# Minibinder designs against an SCP2 domain-containing protein

The target was an SCP2 domain-containing protein from Bacillaceae.

Target sequence: MTEIGEIFQRIGGKLKADPSLTKGLAAVYQFQFHDDGSVFQLILNGENSRIEKKEAESPQCTLVMTKEDFIRMTEGNLNGTKAFMSGRLKIKGDMGLALKLQDLFASFRKAANG

Starting binder sequence: SEEEEEEEEGDDDFDLEIVVRRGRRFLDRKMRLIRRLANAGDDREARRHMGIRNHFRRVYLRQKRKLAAKEAQ

Co-folded model of the target and the binder:
């Protein structure tokens, strides 16, 4: 399991344990990684929220980035706004959803493991 | 909250000239969209996009000030 795969599995598990982490947001985020062309989706839909290792649904917000930057973003160590303006992070679709992603990752970090 | 910008500066190595140039273009495009939405009577979407624009503008202005300070050295 790659570090990316493990991170997504943890997020999926936390969403299953506590659907309120989505804060009522229904959205399809897609992550496309330059490193190897892999694709993951974070699908937010209340109790049906899930992770997919493919384009399972039409995404509203697609982030194109490296795996290293994704890891930093999930840790709170990457300023997404600066990354976007520098061209290092490409965002397609709804920018408002992209801005909410940092708060979502912060919520995932704070969620108890149990 | 979202006010910890200075703590994140040590972890990025972005080209300030590129950030400022691209940031200006993005802000200009966003304002054109906002004006179109307002002219079409879609005030809720215009306000939503203005909120997005204002967030990016705040960050853009910080980077612009950093660039100006660097050029004065």
């Amino acid at each position: 399991m790659t570090e990316i795969g493990e991170i997504f599995q943890r997020i999926g598990g936390k969403l299953k344990a506590d659907p309120s982490l989505t804060k009522g947001l229904a959205a399809v985020y897609q992550f496309q990684f330059h490193d190897d062309g892999s694709v993951f989706q974070l699908i937010l839909n209340g109790e049906n929220s899930r992770i997919e290792k493919k384009e399972a649904e039409s995404p509203q917000c697609t982030l194109v980035m490296t795996k290293e930057d994704f890891i930093r973003m999930t840790e709170g160590n990457l300023n997404g706004t600066k990354a976007f303006m520098s061209g290092r992070l490409k965002i397609k679709g709804d920018m408002g959803l992209a801005l909410k992603l940092q708060d979502l990752f912060a919520s995932f970090r704070k969620a108890a493991n149990g | 909250s979202e006010e910890e910008e200075e703590e994140e500066e040590g972890d990025d190595d972005f080209d300030l000239e590129i950030v400022v140039r691209r940031g200006r273009r993005f802000l200009d495009r966003k304002m054109r969209l906002i004006r179109r939405l307002a002219n079409a009577g879609d005030d809720r979407e215009a306000r939503r996009h203005m909120g997005i624009r204002n967030h990016f503008r705040r960050v853009y202005l910080r980077q612009k000030r950093k660039l100006a300070a660097k050029e004065a050295q």

All structures and outcomes here came from computation, and no affinity was measured.

## 1. D12→E + V19→F + F56→L

Binder loop residue D12 formed a salt bridge with target K82. V19 in helix 2 touched target M85 and S86, and F56 in helix 3 covered target T81, F84, M85, M95 and L99. The calculation strongly disfavored the changes, leaving the starting design as the running best. No reliable pose emerged, so contacts could not explain the loss.

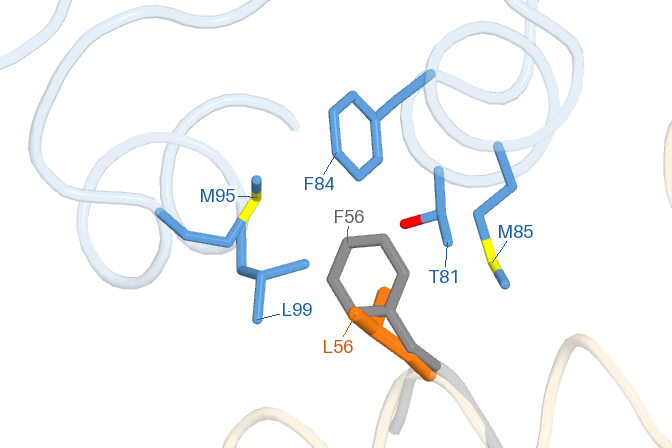
F56→L beside target T81, F84, M85, M95 and L99, with the old side chain gray, the new one orange and target residues blue. Here and below, any dashes link polar atoms that lie close in one sampled model; the text goes by what most predictions agree on, which may be fewer bonds.

## 2. E8→K + R22→I

E8 in helix 1 hydrogen-bonded to target N79. R22 in helix 2 lay along target M85, S86 and G87, hydrogen-bonding to the M85 backbone. The pair was expected to reduce affinity. K8 made no lasting contact, while I22 still touched target M85 and S86. Either lost hydrogen bond may have mattered, and isoleucine's side chain could not replace arginine as a donor.

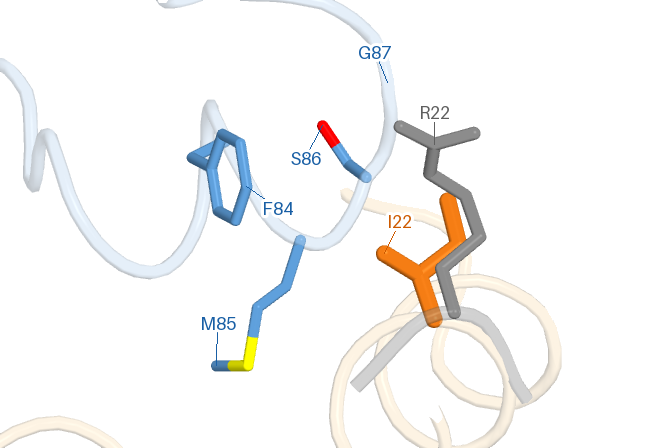
R22→I beside target F84, M85, S86 and G87.

## 3. E8→T + V19→L + R22→V

E8 and R22 hydrogen-bonded to target N79 and M85 respectively, and V19 rested on target M85 and S86. The predicted effect was strongly negative. L19 additionally reached target K82, but T8 disengaged and V22 kept only packing against target M85. The added packing apparently could not offset the missing polar contacts.

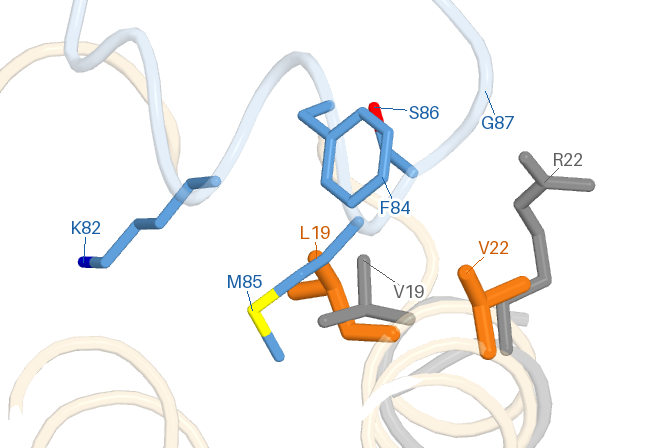
V19→L + R22→V near target K82, M85 and S86.

## 4. D11→K + F14→S + V19→H

In the binder loop, D11 grazed target N77 and F14 lay against target K82, A83, S86 and R88. V19 touched target M85 and S86. This design was heavily disfavored and could not be placed with confidence. Making two hydrophobic contact residues polar was a plausible cause, though the charge reversal could have contributed.

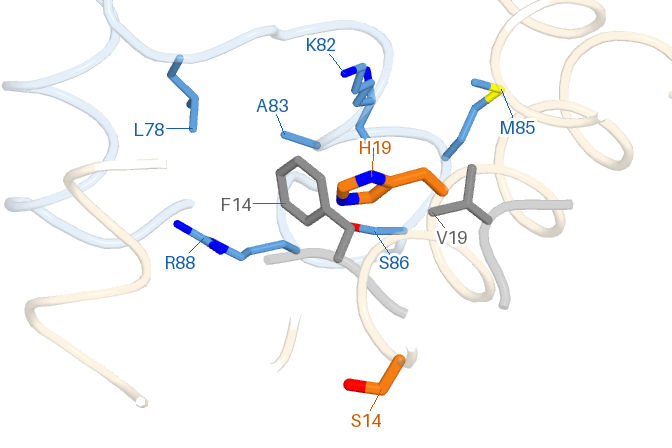
F14→S + V19→H laid onto the earlier design's pose, near target K82, A83, M85, S86 and R88.

## 5. E7→A + R48→Y

E7 in helix 1 had no stable contact, and R48 in helix 3 formed a salt bridge with target D94. The changes were expected to enhance affinity, and both entered the running best. Y48 hydrogen-bonded to target D94, while A7 stayed free. Tyrosine may have suited this site by offering a donor on a less flexible side chain, but neither change was tested alone.

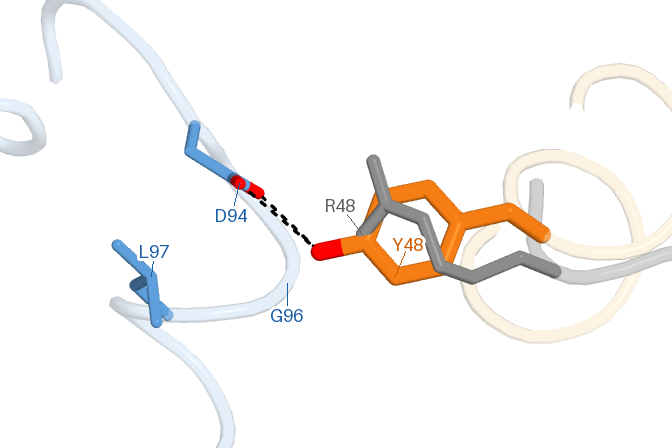
R48→Y beside target D94, G96 and L97.

## 6. I52→W + F56→V + Q63→W

Along helix 3, I52 touched target M95, G96 and L99, F56 covered the hydrophobic patch around target F84 and M85, and Q63 met target K82. A large reduction in affinity was predicted. No dependable pose was found, so crowding by the two tryptophans remained only a guess.

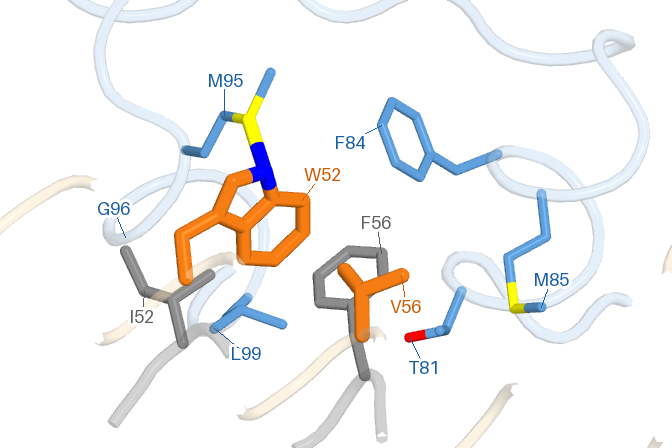
F56→V + I52→W near target F84, M85, M95, G96 and L99.

## 7. E6→I + F26→G

E6 in helix 1 had no regular partner, whereas F26 in helix 2 rested on target F84 and M95. The calculation strongly disfavored the pair. Neither new residue engaged the target, although binder D12 gained contacts with target L78 and N79. Glycine probably cost hydrophobic packing and may also have loosened the helix.

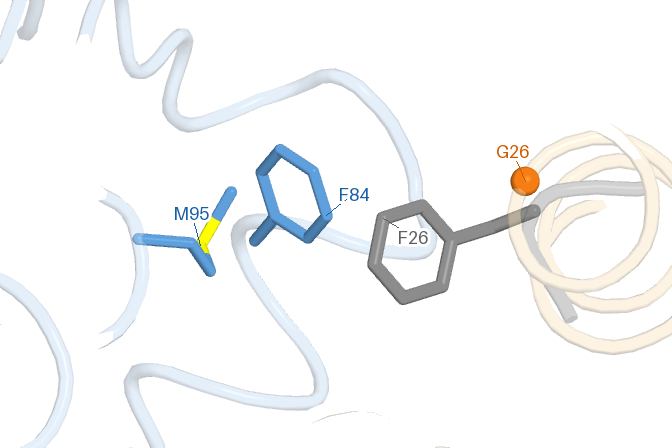
F26→G beside target F84 and M95.

## 8. R22→A + Y48→F

R22 hydrogen-bonded to the backbone of target M85, and Y48 to target D94. The predicted effect was large and negative, with no trustworthy pose. Both changes removed side-chain donors, suggesting that at least one of these polar contacts was important.

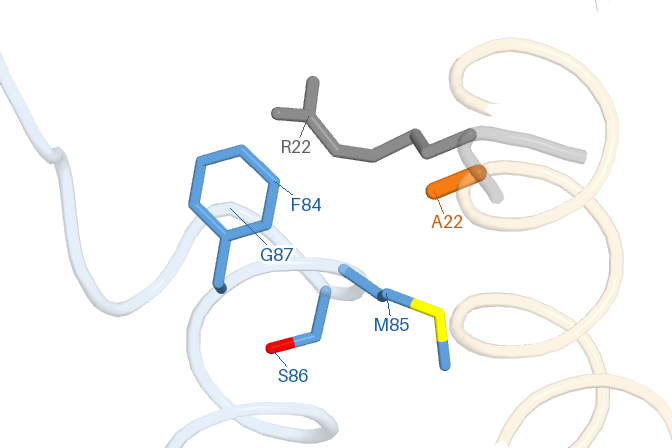
R22→A near target F84, M85, S86 and G87.

## 9. E8→L + F14→S + R22→F

E8 had no persistent contact in the running best. F14 covered target K82, A83, S86 and R88, and R22 held the target M85 backbone. Affinity was expected to fall sharply. L8 reached target N77, L78 and N79, and hydrogen bonds appeared elsewhere, but S14 lost contact and F22 merely leaned on target M85. The losses at binder positions 14 and 22 seemed to outweigh the gains.

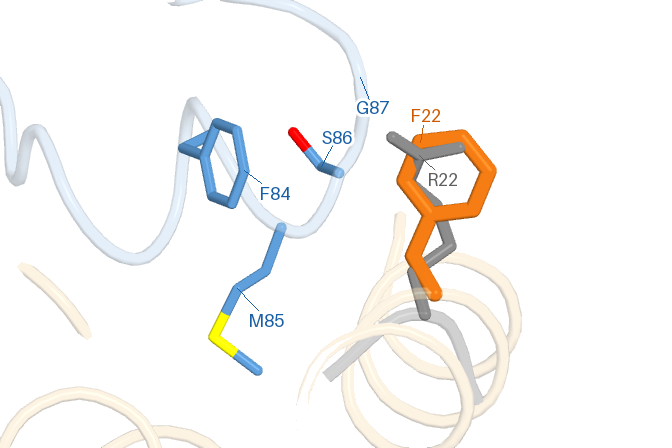
R22→F beside target F84, M85, S86 and G87.

## 10. D11→T + K66→R

D11 brushed target K82, and K66 in helix 3 placed a like charge near that same lysine. The predicted effect was neutral, and neither change was kept. T11 hydrogen-bonded to the target N77 backbone without evident benefit, while R66 presumably preserved the repulsion.

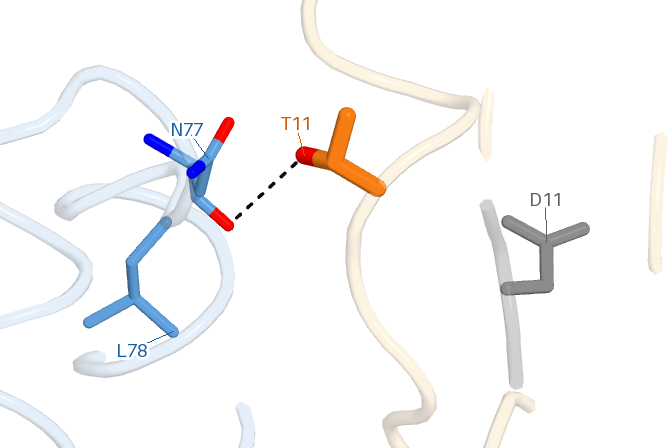
D11→T near target N77 and L78, with the old binder laid onto the new pose.

## 11. E8→D + G10→K + F56→V

E8 and G10 in helix 1 lacked stable contacts, while F56 spanned target T81, F84, M85, M95 and L99. The calculation favored this design, which became the running best. D8 touched target N79 and formed a salt bridge with target K82, K10 grazed target G76 and N77, and V56 retained only target T81 and M85. Binder Y48 and Q63 gained hydrogen bonds to target G96 and K82 respectively. The shorter side chains may have let the binder settle differently, but no single change could be credited.

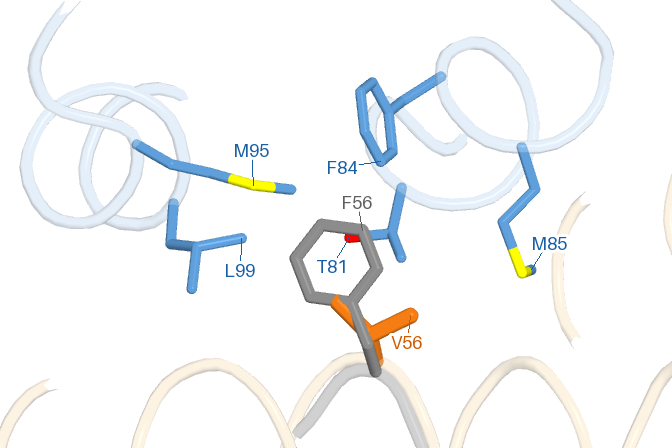
F56→V beside target T81, F84, M85, M95 and L99.

## 12. A7→E + D8→E + Y48→R

A7 now touched target L78 and N79, D8 engaged target N79 and K82, and Y48 bonded to target D94 and G96. Restoring the starting residues was expected to reduce affinity. R48 regained its salt bridge with target D94, but both glutamates disengaged and binder D13 lost its salt bridge with target R72. Longer side chains may have fitted poorly where helix 1 approached the target.

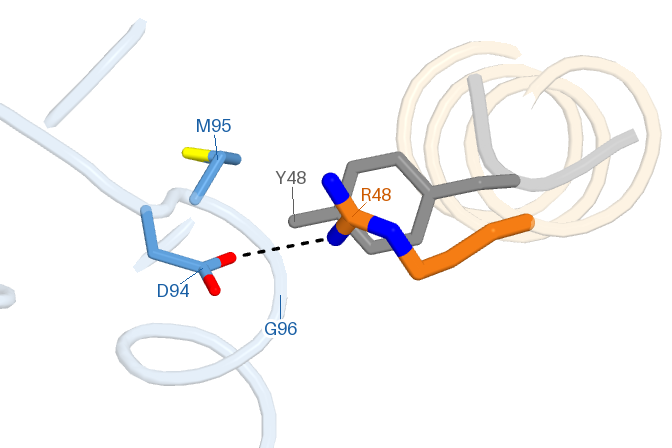
Y48→R near target D94, M95 and G96.

## 13. E6→A + D11→T + F14→I

E6 had no stable contact. D11 touched target L78 and bonded through its backbone to target K82, while F14 covered target L78, K82, A83, S86 and R88. The predicted effect was positive, and all three changes joined the running best. A6 remained free, T11 added a hydrogen bond to the target N79 backbone, and I14 kept every partner except L78. Binder D8 and K10 gained hydrogen bonds to target K82 and N77 respectively. Since D11→T had been neutral in design 10, any benefit from it probably depended on its new neighbors.

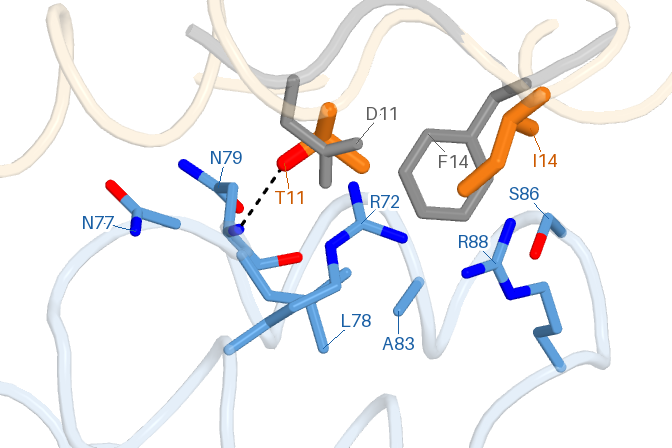
F14→I + D11→T near target N77, L78, N79, A83, S86 and R88.

## 14. V19→T + K66→R + A69→I

V19 rested on target M85 and S86, K66 sat near target K82, and A69 in helix 3 had no regular partner. The combination was disfavored by the calculation. R66 kept the like-charge pairing and I69 stayed free. Both T19 and I14 lost target S86, and binder D8 lost its backbone bond to target K82. A hydroxyl in place of a valine methyl may have unsettled the local packing.

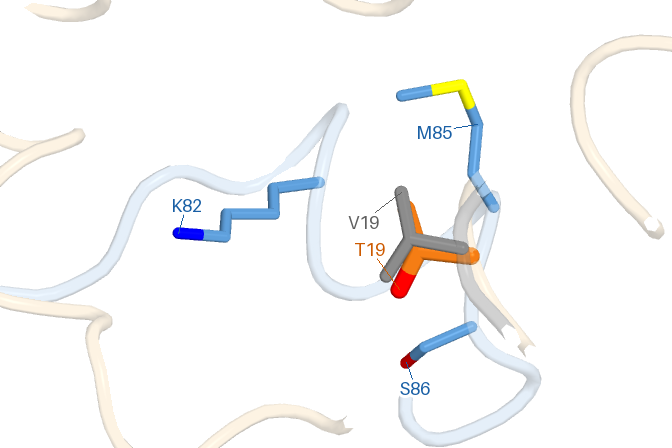
V19→T beside target K82, M85 and S86.

## 15. E4→R + I14→E + R62→K

E4 in helix 1 hydrogen-bonded to target N79, which R62 in helix 3 only brushed. I14 lay against target K82, A83, S86 and R88. Predicted affinity dropped steeply. None of the new residues held a contact, and binder D8 and T11 lost polar links to target K82 and N79. Despite the nearby positive charges, position 14 appeared to need a hydrophobic side chain, although E4→R could have shared the blame.

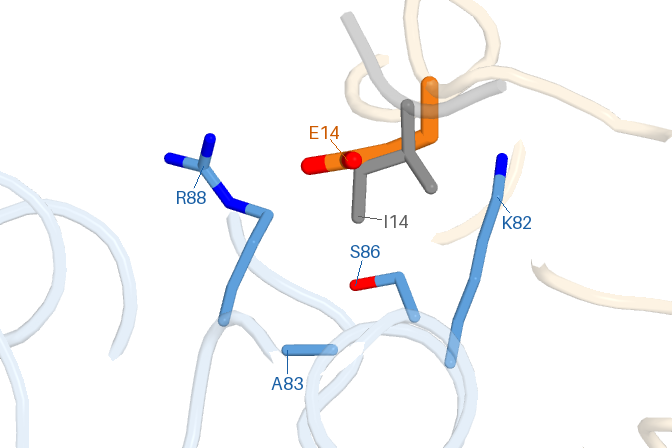
I14→E near target K82, A83, S86 and R88.

## 16. A7→Y + I52→F + V59→W

A7 touched target N79. In helix 3, I52 met target M95, G96 and L99, and V59 met target T81, K82 and M85. The changes were expected to reduce affinity greatly. The pose was too uncertain to interpret, but aromatic rings may have been too large for these close contacts.

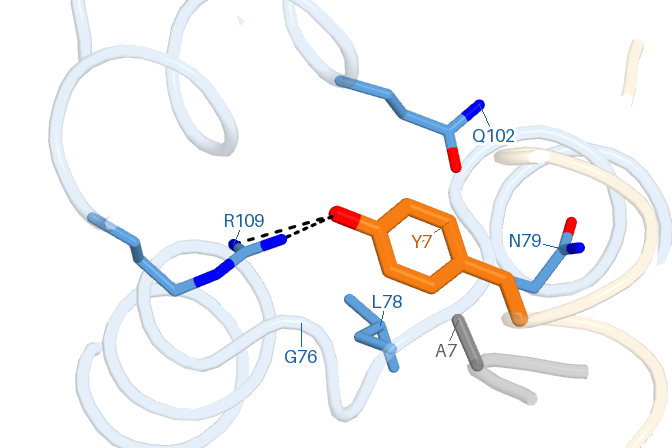
A7→Y near target G76, L78, N79, Q102 and R109.

## 17. D8→E + K10→G + I14→F

D8 engaged target N79 and K82, K10 bonded to target R72 and N77, and I14 covered target K82, A83, S86 and R88. These reversions had a negative predicted effect. F14 regained target L78, but E8 only skimmed the surface, G10 disengaged, and binder T11 lost its bonds to target N79 and K82. New contacts from binder S1 and E4 apparently did not compensate for the disrupted polar network.

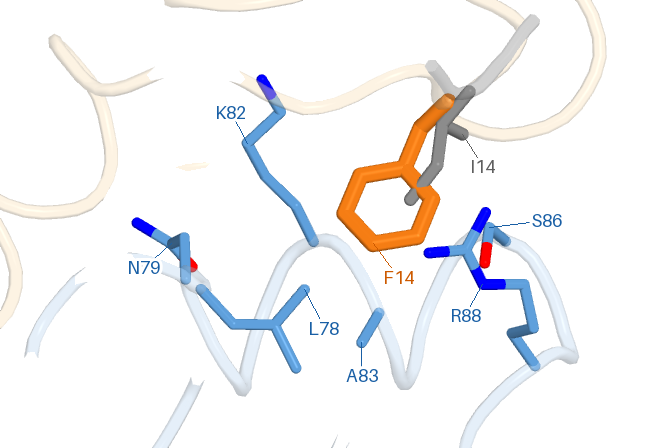
I14→F beside target L78, K82, A83, S86 and R88.

## 18. E4→H + A7→I + D8→L

E4, A7 and D8 all met target N79, and D8 also paired with target K82. The calculation disfavored this design. H4 and I7 held no contacts, and L8 only grazed target G76 and N77. Binder E3 lost target R109 and K10 lost target N77, although binder D12 formed a salt bridge with target K82. Removing the acids and enlarging position 7 probably displaced helix 1.

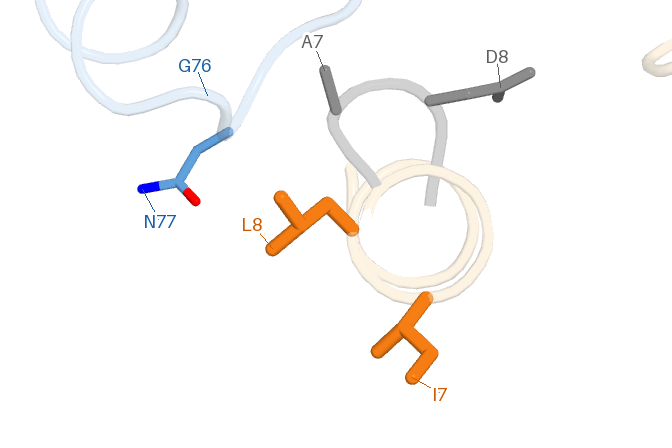
D8→L + A7→I near target G76 and N77, with the old binder laid onto the new pose.

## The overall best design

Design 13 was the overall best and was expected to enhance affinity greatly over the start. It carried E6→A + E7→A + E8→D + G10→K + D11→T + F14→I + R48→Y + F56→V, and its interface was predicted with confidence.

Final binder sequence: SEEEEAADEKTDDIDLEIVVRRGRRFLDRKMRLIRRLANAGDDREARYHMGIRNHVRRVYLRQKRKLAAKEAQ

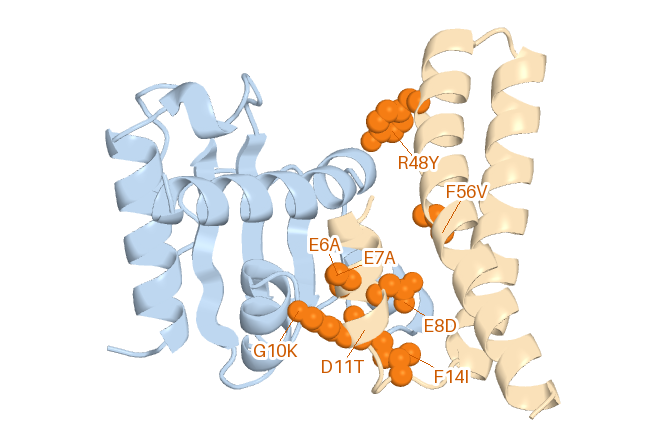
The whole final complex, with the target pale blue, the binder pale orange and side chains that differ from the start as orange spheres.

## What the predictions favored

Changes always came in groups, so preferences at single positions were inferences. The predictions favored hydrophobic cover for the target surface around F84, M85, S86, M95 and L99. Binder I14, I18, V19, F26, I52, V56 and V59 supplied it, mostly with compact branched side chains. Phenylalanine was also accommodated at binder positions 14 and 56, but the best design did not need its wider reach.

Around that core, the calculation favored well-placed polar groups: binder R22 at the target M85 backbone, and Y48 at target D94 and G96. In helix 1 and the following loop, it preferred a small A7, a short acidic D8 and hydrogen-bonding E4, K10 and T11, together facing target N77, N79 and K82. Acidic E3 paired with target R109 and K110, and D13 with target R72 and R88.

On the binder, the predictions argued against polar residues at 14 or 19, glycine at 26, nonpolar replacements for R22, longer side chains at 7 and 8, and bulky aromatics at 52 or 59.